The binder covered a patch of the Cyclobacteriaceae chaperone DnaK made of two exposed strand edges, the hydrophobic side chains between them, and flanking helices and loops. All structures and binding effects here were predicted by a model, and none was measured.

Target sequence: MKISKKDFDQMKKKYDDEIRKGGKGQGPSRNVDNQTNWIFFDRKTIEELLQKTDPDKGGIRIYFTEYTEETAQQLYPDNPDDYIGRLNLVISPANAEGTMLTHAGVEEEYYNKGASCPPTCE

Starting 66-residue minibinder: RSELFLDAEIEADPDDASITVFFTRKAKRLRAVALLDAEFGGVSAITLDYDPDDGLTIHLTLARRR

Structure prediction before any mutation:
Amino acid sequence: MKISKKDFDQMKKKYDDEIRKGGKGQGPSRNVDNQTNWIFFDRKTIEELLQKTDPDKGGIRIYFTEYTEETAQQLYPDNPDDYIGRLNLVISPANAEGTMLTHAGVEEEYYNKGASCPPTCE
Amino acid sequence: RSELFLDAEIEADPDDASITVFFTRKAKRLRAVALLDAEFGGVSAITLDYDPDDGLTIHLTLARRR
Repeated sequence: MKISKKDFDQMKKKYDDEIRKGGKGQGPSRNVDNQTNWIFFDRKTIEELLQKTDPDKGGIRIYFTEYTEETAQQLYPDNPDDYIGRLNLVISPANAEGTMLTHAGVEEEYYNKGASCPPTCE
Repeated sequence: RSELFLDAEIEADPDDASITVFFTRKAKRLRAVALLDAEFGGVSAITLDYDPDDGLTIHLTLARRR
């Protein structure tokens, strides 16, 4: 799922304010105790991102973020409480040359398509 | 610090709390480990395992607080 810069900034700020400072993520009523162990991005997601990059030197940028109440409700309306305060990874296409000359008027693309364990552990 | 891997390079940006993984579309398999500074909070390392037939799994290693 592609997310807006506004949503990304929210999630980044919650991570910066809580987990990044060595704390626990604030869940819906208490801190998250069983924090994210792994996240999986399927092949199709990875291939779509890489198609936007240099075929020889492109890559993926991974941002540490944290679900907010608003973003958890928006992205996981069936079970948002499982996500609020949970460490997450947002990914973007990255170029080795990652300069303004390569992408004048840069499109900020943020993807939240990972399957997270918890809560989705096979 | 990368281990023995086919086509991967990892750069960590502690100021932005982000990690960039560079690999070619011709990579058959990629596995990399990055050790992270305290600037990444409670995450002390990540392990990336890219299987081109399946996808990318990112494991997070939580730092022990003491």

Binder residues 17 to 23 paired backbone to backbone with DnaK G58 to F64, and binder residues 54 to 60 with DnaK N37 to R43. Each step mutated the parent, meaning the best design so far. Residues belong to the binder unless marked as target or DnaK.

Step 1, T24->G with D54->R, was predicted to be harmless but no help, so the parent stayed. G24 gained a backbone hydrogen bond to target G58. R54 lost the aspartate's packing against target F40 but kept the backbone bond to target R43, which needs no particular side chain.

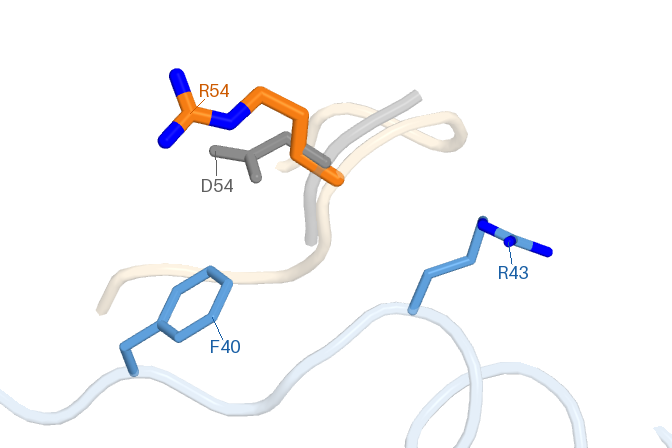
D54->R beside target F40 and R43, with the old side chain gray, the new one orange and target residues blue. Dashes in these pictures mark polar contacts in a single prediction; the description keeps to bonds found in a majority of the models.

In step 2, D16->R and V21->I left predicted binding about the same. R16 reached target Y63 but put its positive charge near target R61, while I21 added packing on target I62. Gains and costs may have cancelled, and neither mutation was kept.

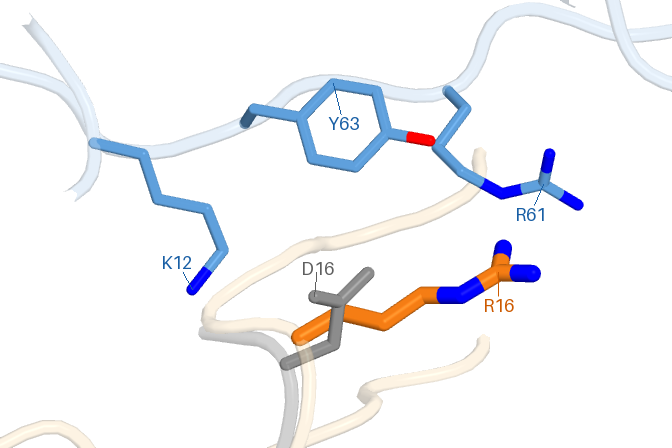
D16->R with target K12, R61 and Y63.

Step 3 combined P52->W and L56->W, which were predicted to impair binding. The tryptophans gained contact with target R43 and I60 respectively, but Y50 came off target I46, and I58 off target I62. The added bulk probably disturbed neighboring packing.

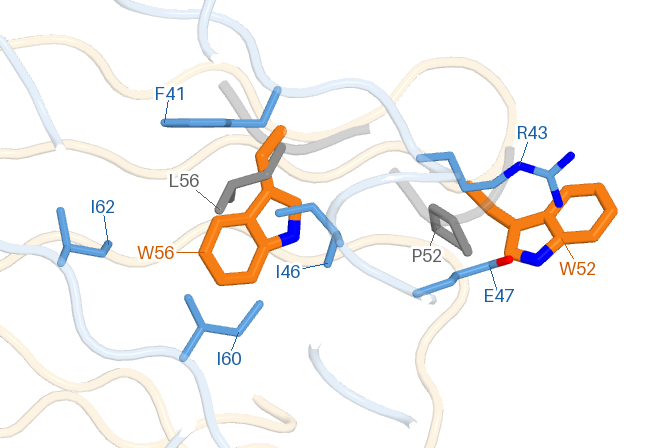
L56->W and P52->W near target F41, R43, I46 and I60.

With D15->N, R25->Q and L56->Y, step 4 was far less likely to bind, by the model. No reliable pose emerged to explain why. In the parent, L56 had paired with target F41 and leaned on target I46, a spot that may suit a large, partly polar ring poorly.

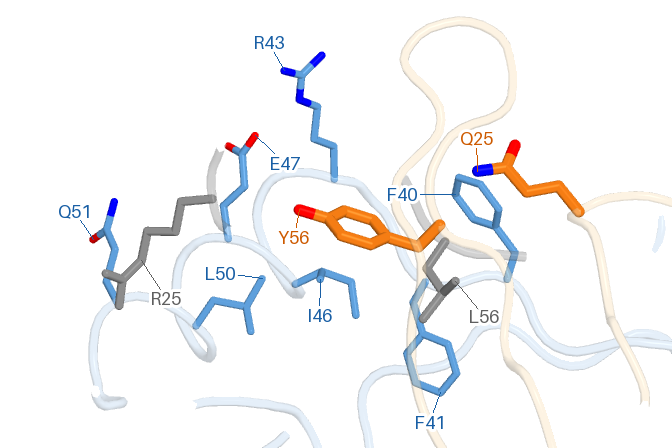
L56->Y and R25->Q near target F41, I46, L50 and Q51.

T24->V and P52->R, in step 5, made no real difference to predicted binding and were dropped. V24 lost a faint contact with target D56, and R52 only grazed target R43 and E47. Both loop positions looked peripheral.

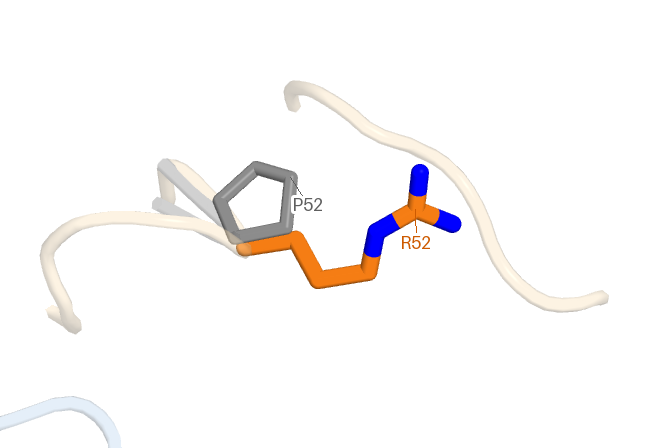
P52->R, with no target residue close enough to draw.

Step 6 made V21->F, E39->I and L56->T, a set predicted to be very harmful. The original residues had made backbone bonds to target I60, R20 and F41 respectively, and the variant could not be placed confidently. Crowding at 21 or lost hydrophobic packing at 56 was plausible, but neither was isolated.

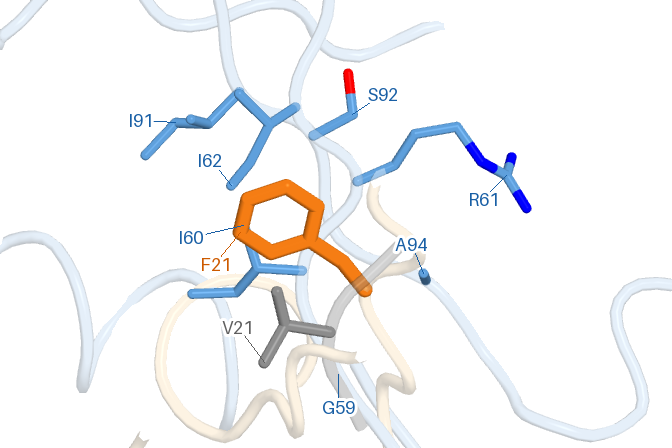
V21->F laid onto the parent's pose, near target I60, I62 and I91.

Step 7, L56->W with R65->H, was predicted to impair binding severely. L56 had touched target I46, and R65 target G22, but the new contacts were too uncertain to read. Every variant replacing L56 had now lost ground, suggesting that leucine fitted best, although it was never mutated alone.

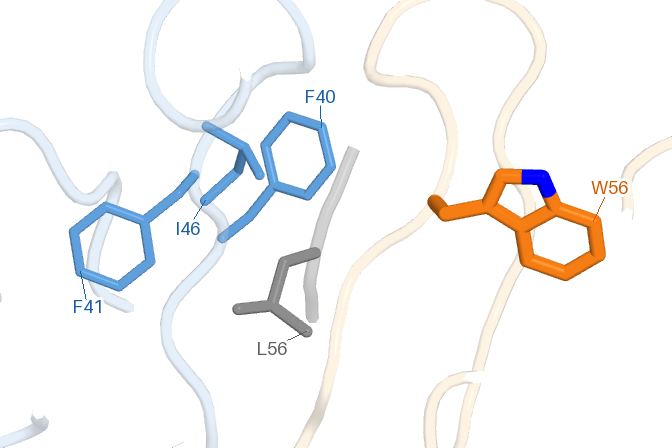
L56->W laid onto the parent's pose, near target F40, F41 and I46.

R25->P and L60->F were predicted to be neutral in step 8 and were not retained. P25 met target D56. F60 kept the leucine's contacts and added target W38, I39, F64 and L89, while I58 lost target F41. The site apparently had room for a ring, but extra contacts brought no net benefit.

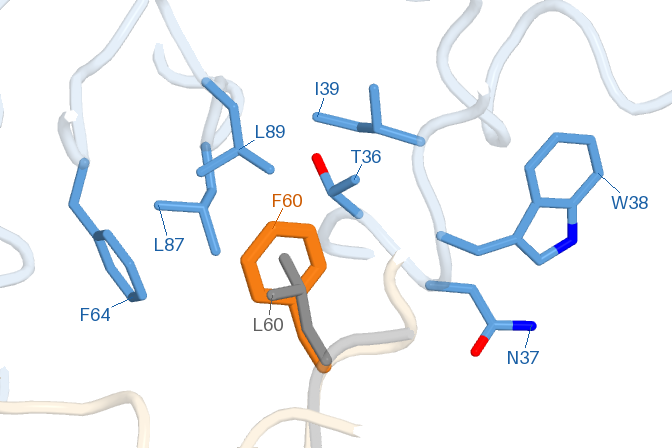
L60->F among target T36, W38, I39, F64, L87 and L89.

Step 9 introduced V21->A, F23->W and R65->Y, leaving the design about as likely to bind, by the model, and the parent in place. W23 traded target I46 for target G59, and Y65 lost target G22. The backbone bonds at 21 and 23 survived, which may explain the tolerance.

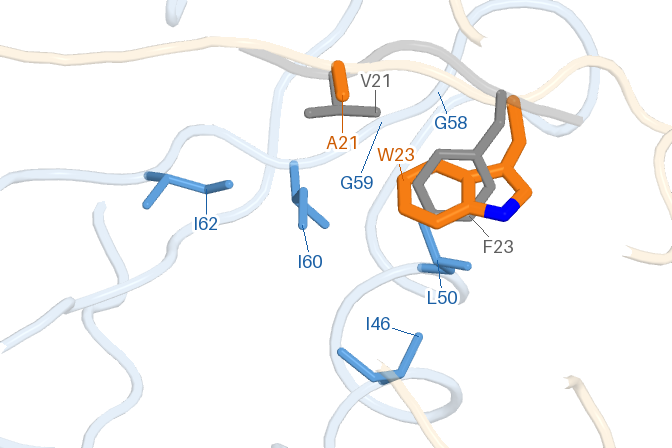
F23->W and V21->A near target I46, L50, G59 and I60.

For step 10, A17->F, D54->Y and L60->S were predicted to be harmful. F17 spread onto target K12 and D16, while Y54 lost target F40. S60 hydrogen-bonded to the backbone of target T36 but gave up packing on target T36 and L87. Losing that hydrophobic cover was a plausible cause.

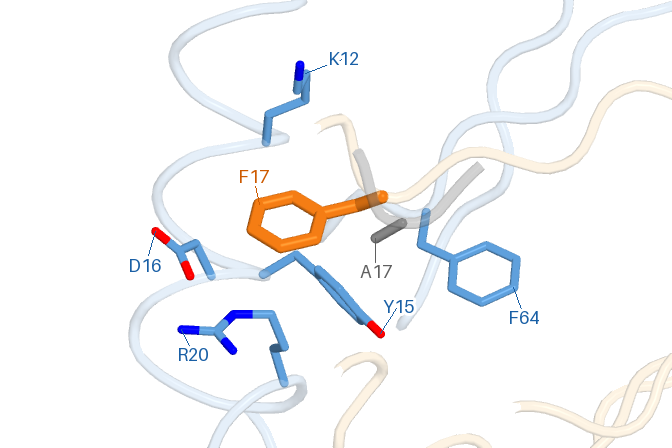
A17->F with target K12, Y15, D16, R20 and F64.

Step 11 carried D16->Y, R25->N and I46->F and was much less likely to bind, by the model. In the parent, binder D16 had bonded to target K12, and binder I46 had just brushed target F64. Without a trustworthy pose, the contacts could not explain the drop.

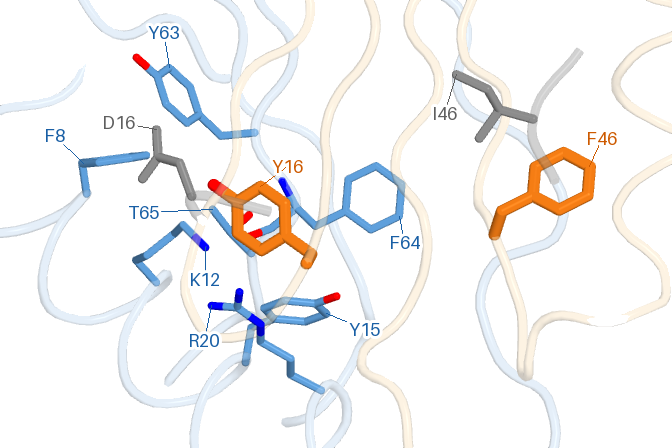
D16->Y and I46->F laid onto the parent's pose, near target K12, Y15, Y63 and F64.

Predicted binding held steady in step 12, with A17->E and F40->L, and so did the parent. E17 formed a salt bridge with target R20 and a hydrogen bond to target Y15, but lost its backbone bond to target F64. L40 left target Y15 and F64, and V43 picked up target Y15, perhaps compensating.

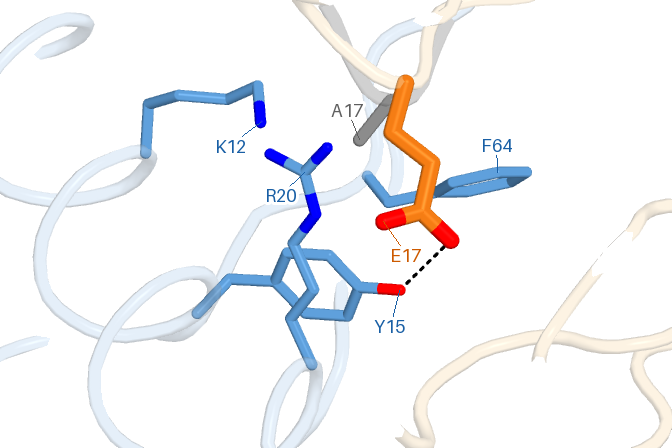
A17->E with target K12, Y15, R20 and F64.

Step 13, R25->P plus P52->D, was predicted to be harmless without displacing the parent. P25 rested against target P55, and D52 gained a backbone hydrogen bond to target R43. These additions at the rim seemed to count for little.

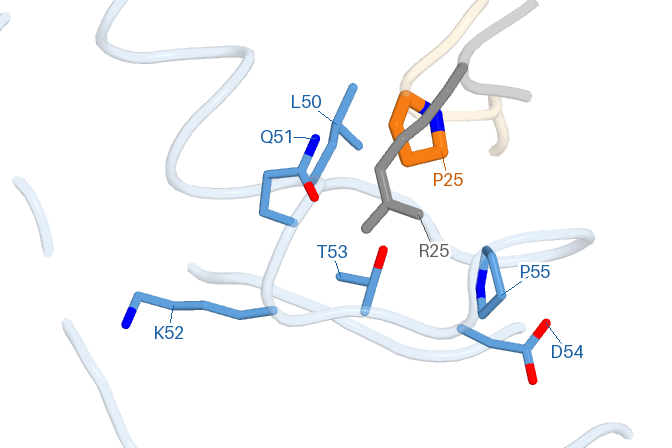
R25->P beside target L50, Q51 and P55.

A17->H and P52->I, in step 14, had no clear effect on predicted binding and were set aside. H17 hydrogen-bonded to target D16 and R20, I52 stayed marginal, and K26 formed a salt bridge with target D56. New polar contacts often only repay the cost of shedding water, and P14 also lost its bond to target R20.

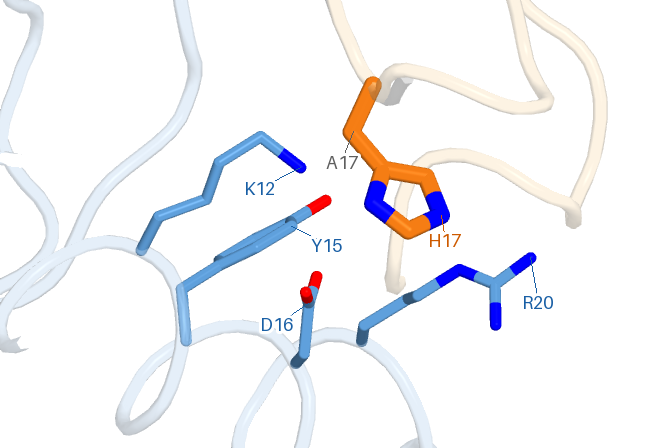
A17->H with target K12, Y15, D16 and R20.

Step 15 combined F23->L, P52->A and D54->R, was predicted to improve binding, and became the parent. L23 kept target L50, I60 and G58 while releasing target I46. A52 stayed marginal, and R54 held its backbone bond to target R43. K26 again bridged to target D56. That bridge and D54->R had each appeared before without benefit, so the contacts did not single out a cause.

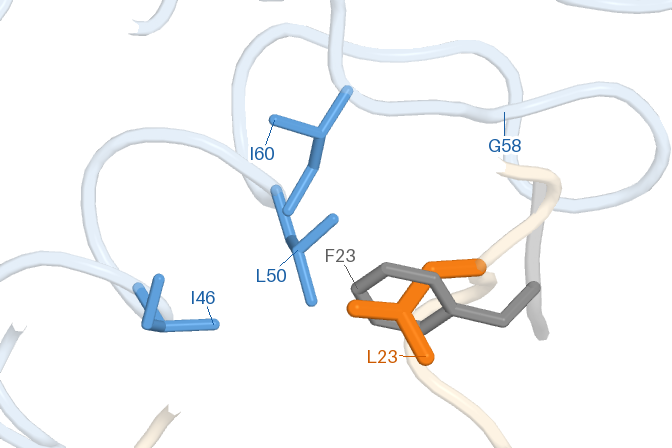
F23->L with target I46, L50, G58 and I60.

Step 16 added G42->R and L62->Y, which were predicted to be helpful and were both carried forward. Where L62 had only skimmed target Q35, Y62 packed against target Q35, T36 and L87 and hydrogen-bonded to the backbone of target T36. Tyrosine, a ring with a polar tip, seemed suited to this mixed surface. R42 met target G22, G41 gained a backbone bond to target R20, and L60 reached target F64.

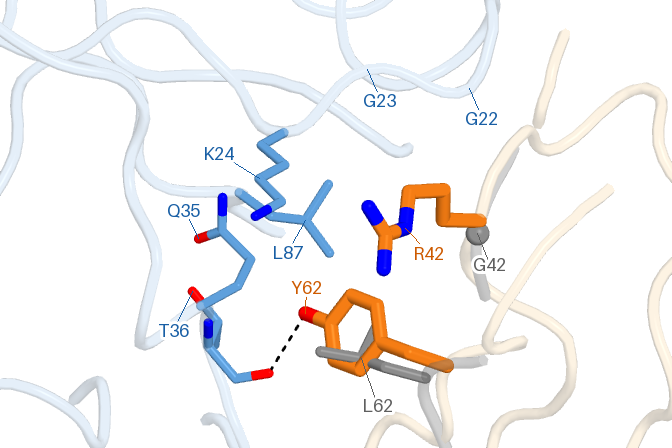
L62->Y and G42->R near target G22, Q35, T36 and L87.

In step 17, E11->L, R25->L and R42->E made the design less likely to bind, by the model. In this parent R25 hydrogen-bonded to target Q51 and touched target P55, and leucine lost both interactions. E42 still touched target G22, L11 hardly reached the target, and L60 lost target L87. The missing hydrogen bond may have contributed.

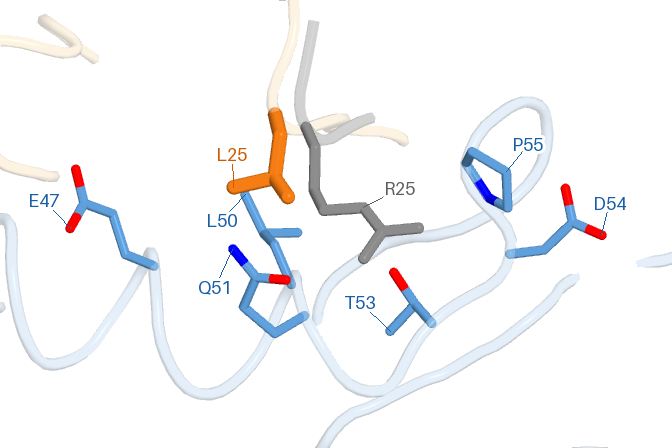
R25->L near target E47, L50, Q51 and P55.

Step 18, E3->L with V21->L, was predicted to be neutral and was not adopted. Position 3 stayed off the interface, and L21 kept the backbone bond to target I60. Binder D13 and D16 gained salt bridges to target R61, possibly offset by packing lost at F22 and T57.

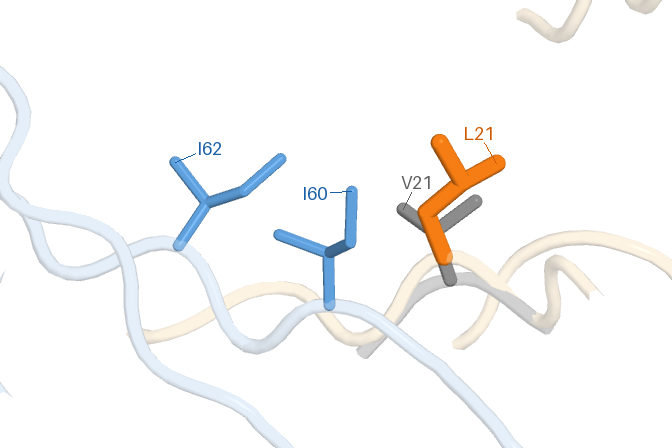
V21->L with target I60 and I62.

I19->V and R42->G left predicted binding essentially unchanged in step 19, so the parent stood. V19 stayed paired with target I62 but no longer reached target F64. Restoring G42 removed the contact with target G22, and G41 lost its bond to target R20. This pointed to Y62 as the main contributor in step 16, though I19->V made the comparison imperfect.

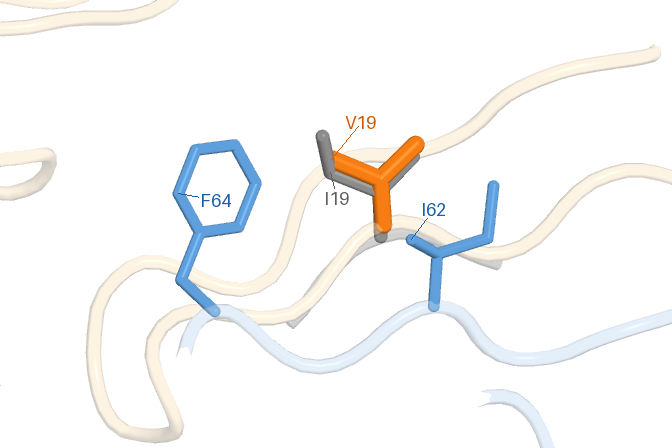
I19->V with target I62 and F64.

The best design came from step 16 and carried F23->L, G42->R, P52->A, D54->R and L62->Y. By the model it was far more likely to bind than the start, with a confidently predicted interface.

Final sequence: RSELFLDAEIEADPDDASITVFLTRKAKRLRAVALLDAEFGRVSAITLDYDADRGLTIHLTYARRR

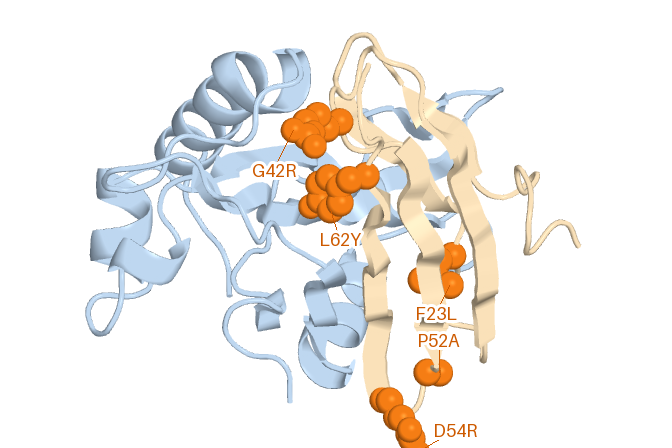
The final complex, with the target pale blue, the binder pale orange and side chains that differ from the start as orange spheres.

Overall, the predictions favored a binder that paired with both target strand edges, through positions 17, 19, 21 and 23 on one side and 54, 56, 58 and 60 on the other. Between them they favored hydrophobic side chains: leucine at 56 against target I46, the unvaried I58 against target F41, I62 and L89, and leucine or phenylalanine at 60 against target L87. The best design extended that strand's contacts with tyrosine at 62, and had leucine at 23 and an arginine at 25 bonded to target Q51.

Position 21 accepted aliphatic residues from alanine to leucine, 17 accepted glutamate or histidine, and 52 took several kinds of side chain. The things to avoid, all inferred from combined mutations, were replacing L56 with an aromatic residue or threonine, putting serine at 60, and possibly placing phenylalanine at 21 or 46. Extra salt bridges and rim contacts did not reliably improve predicted binding.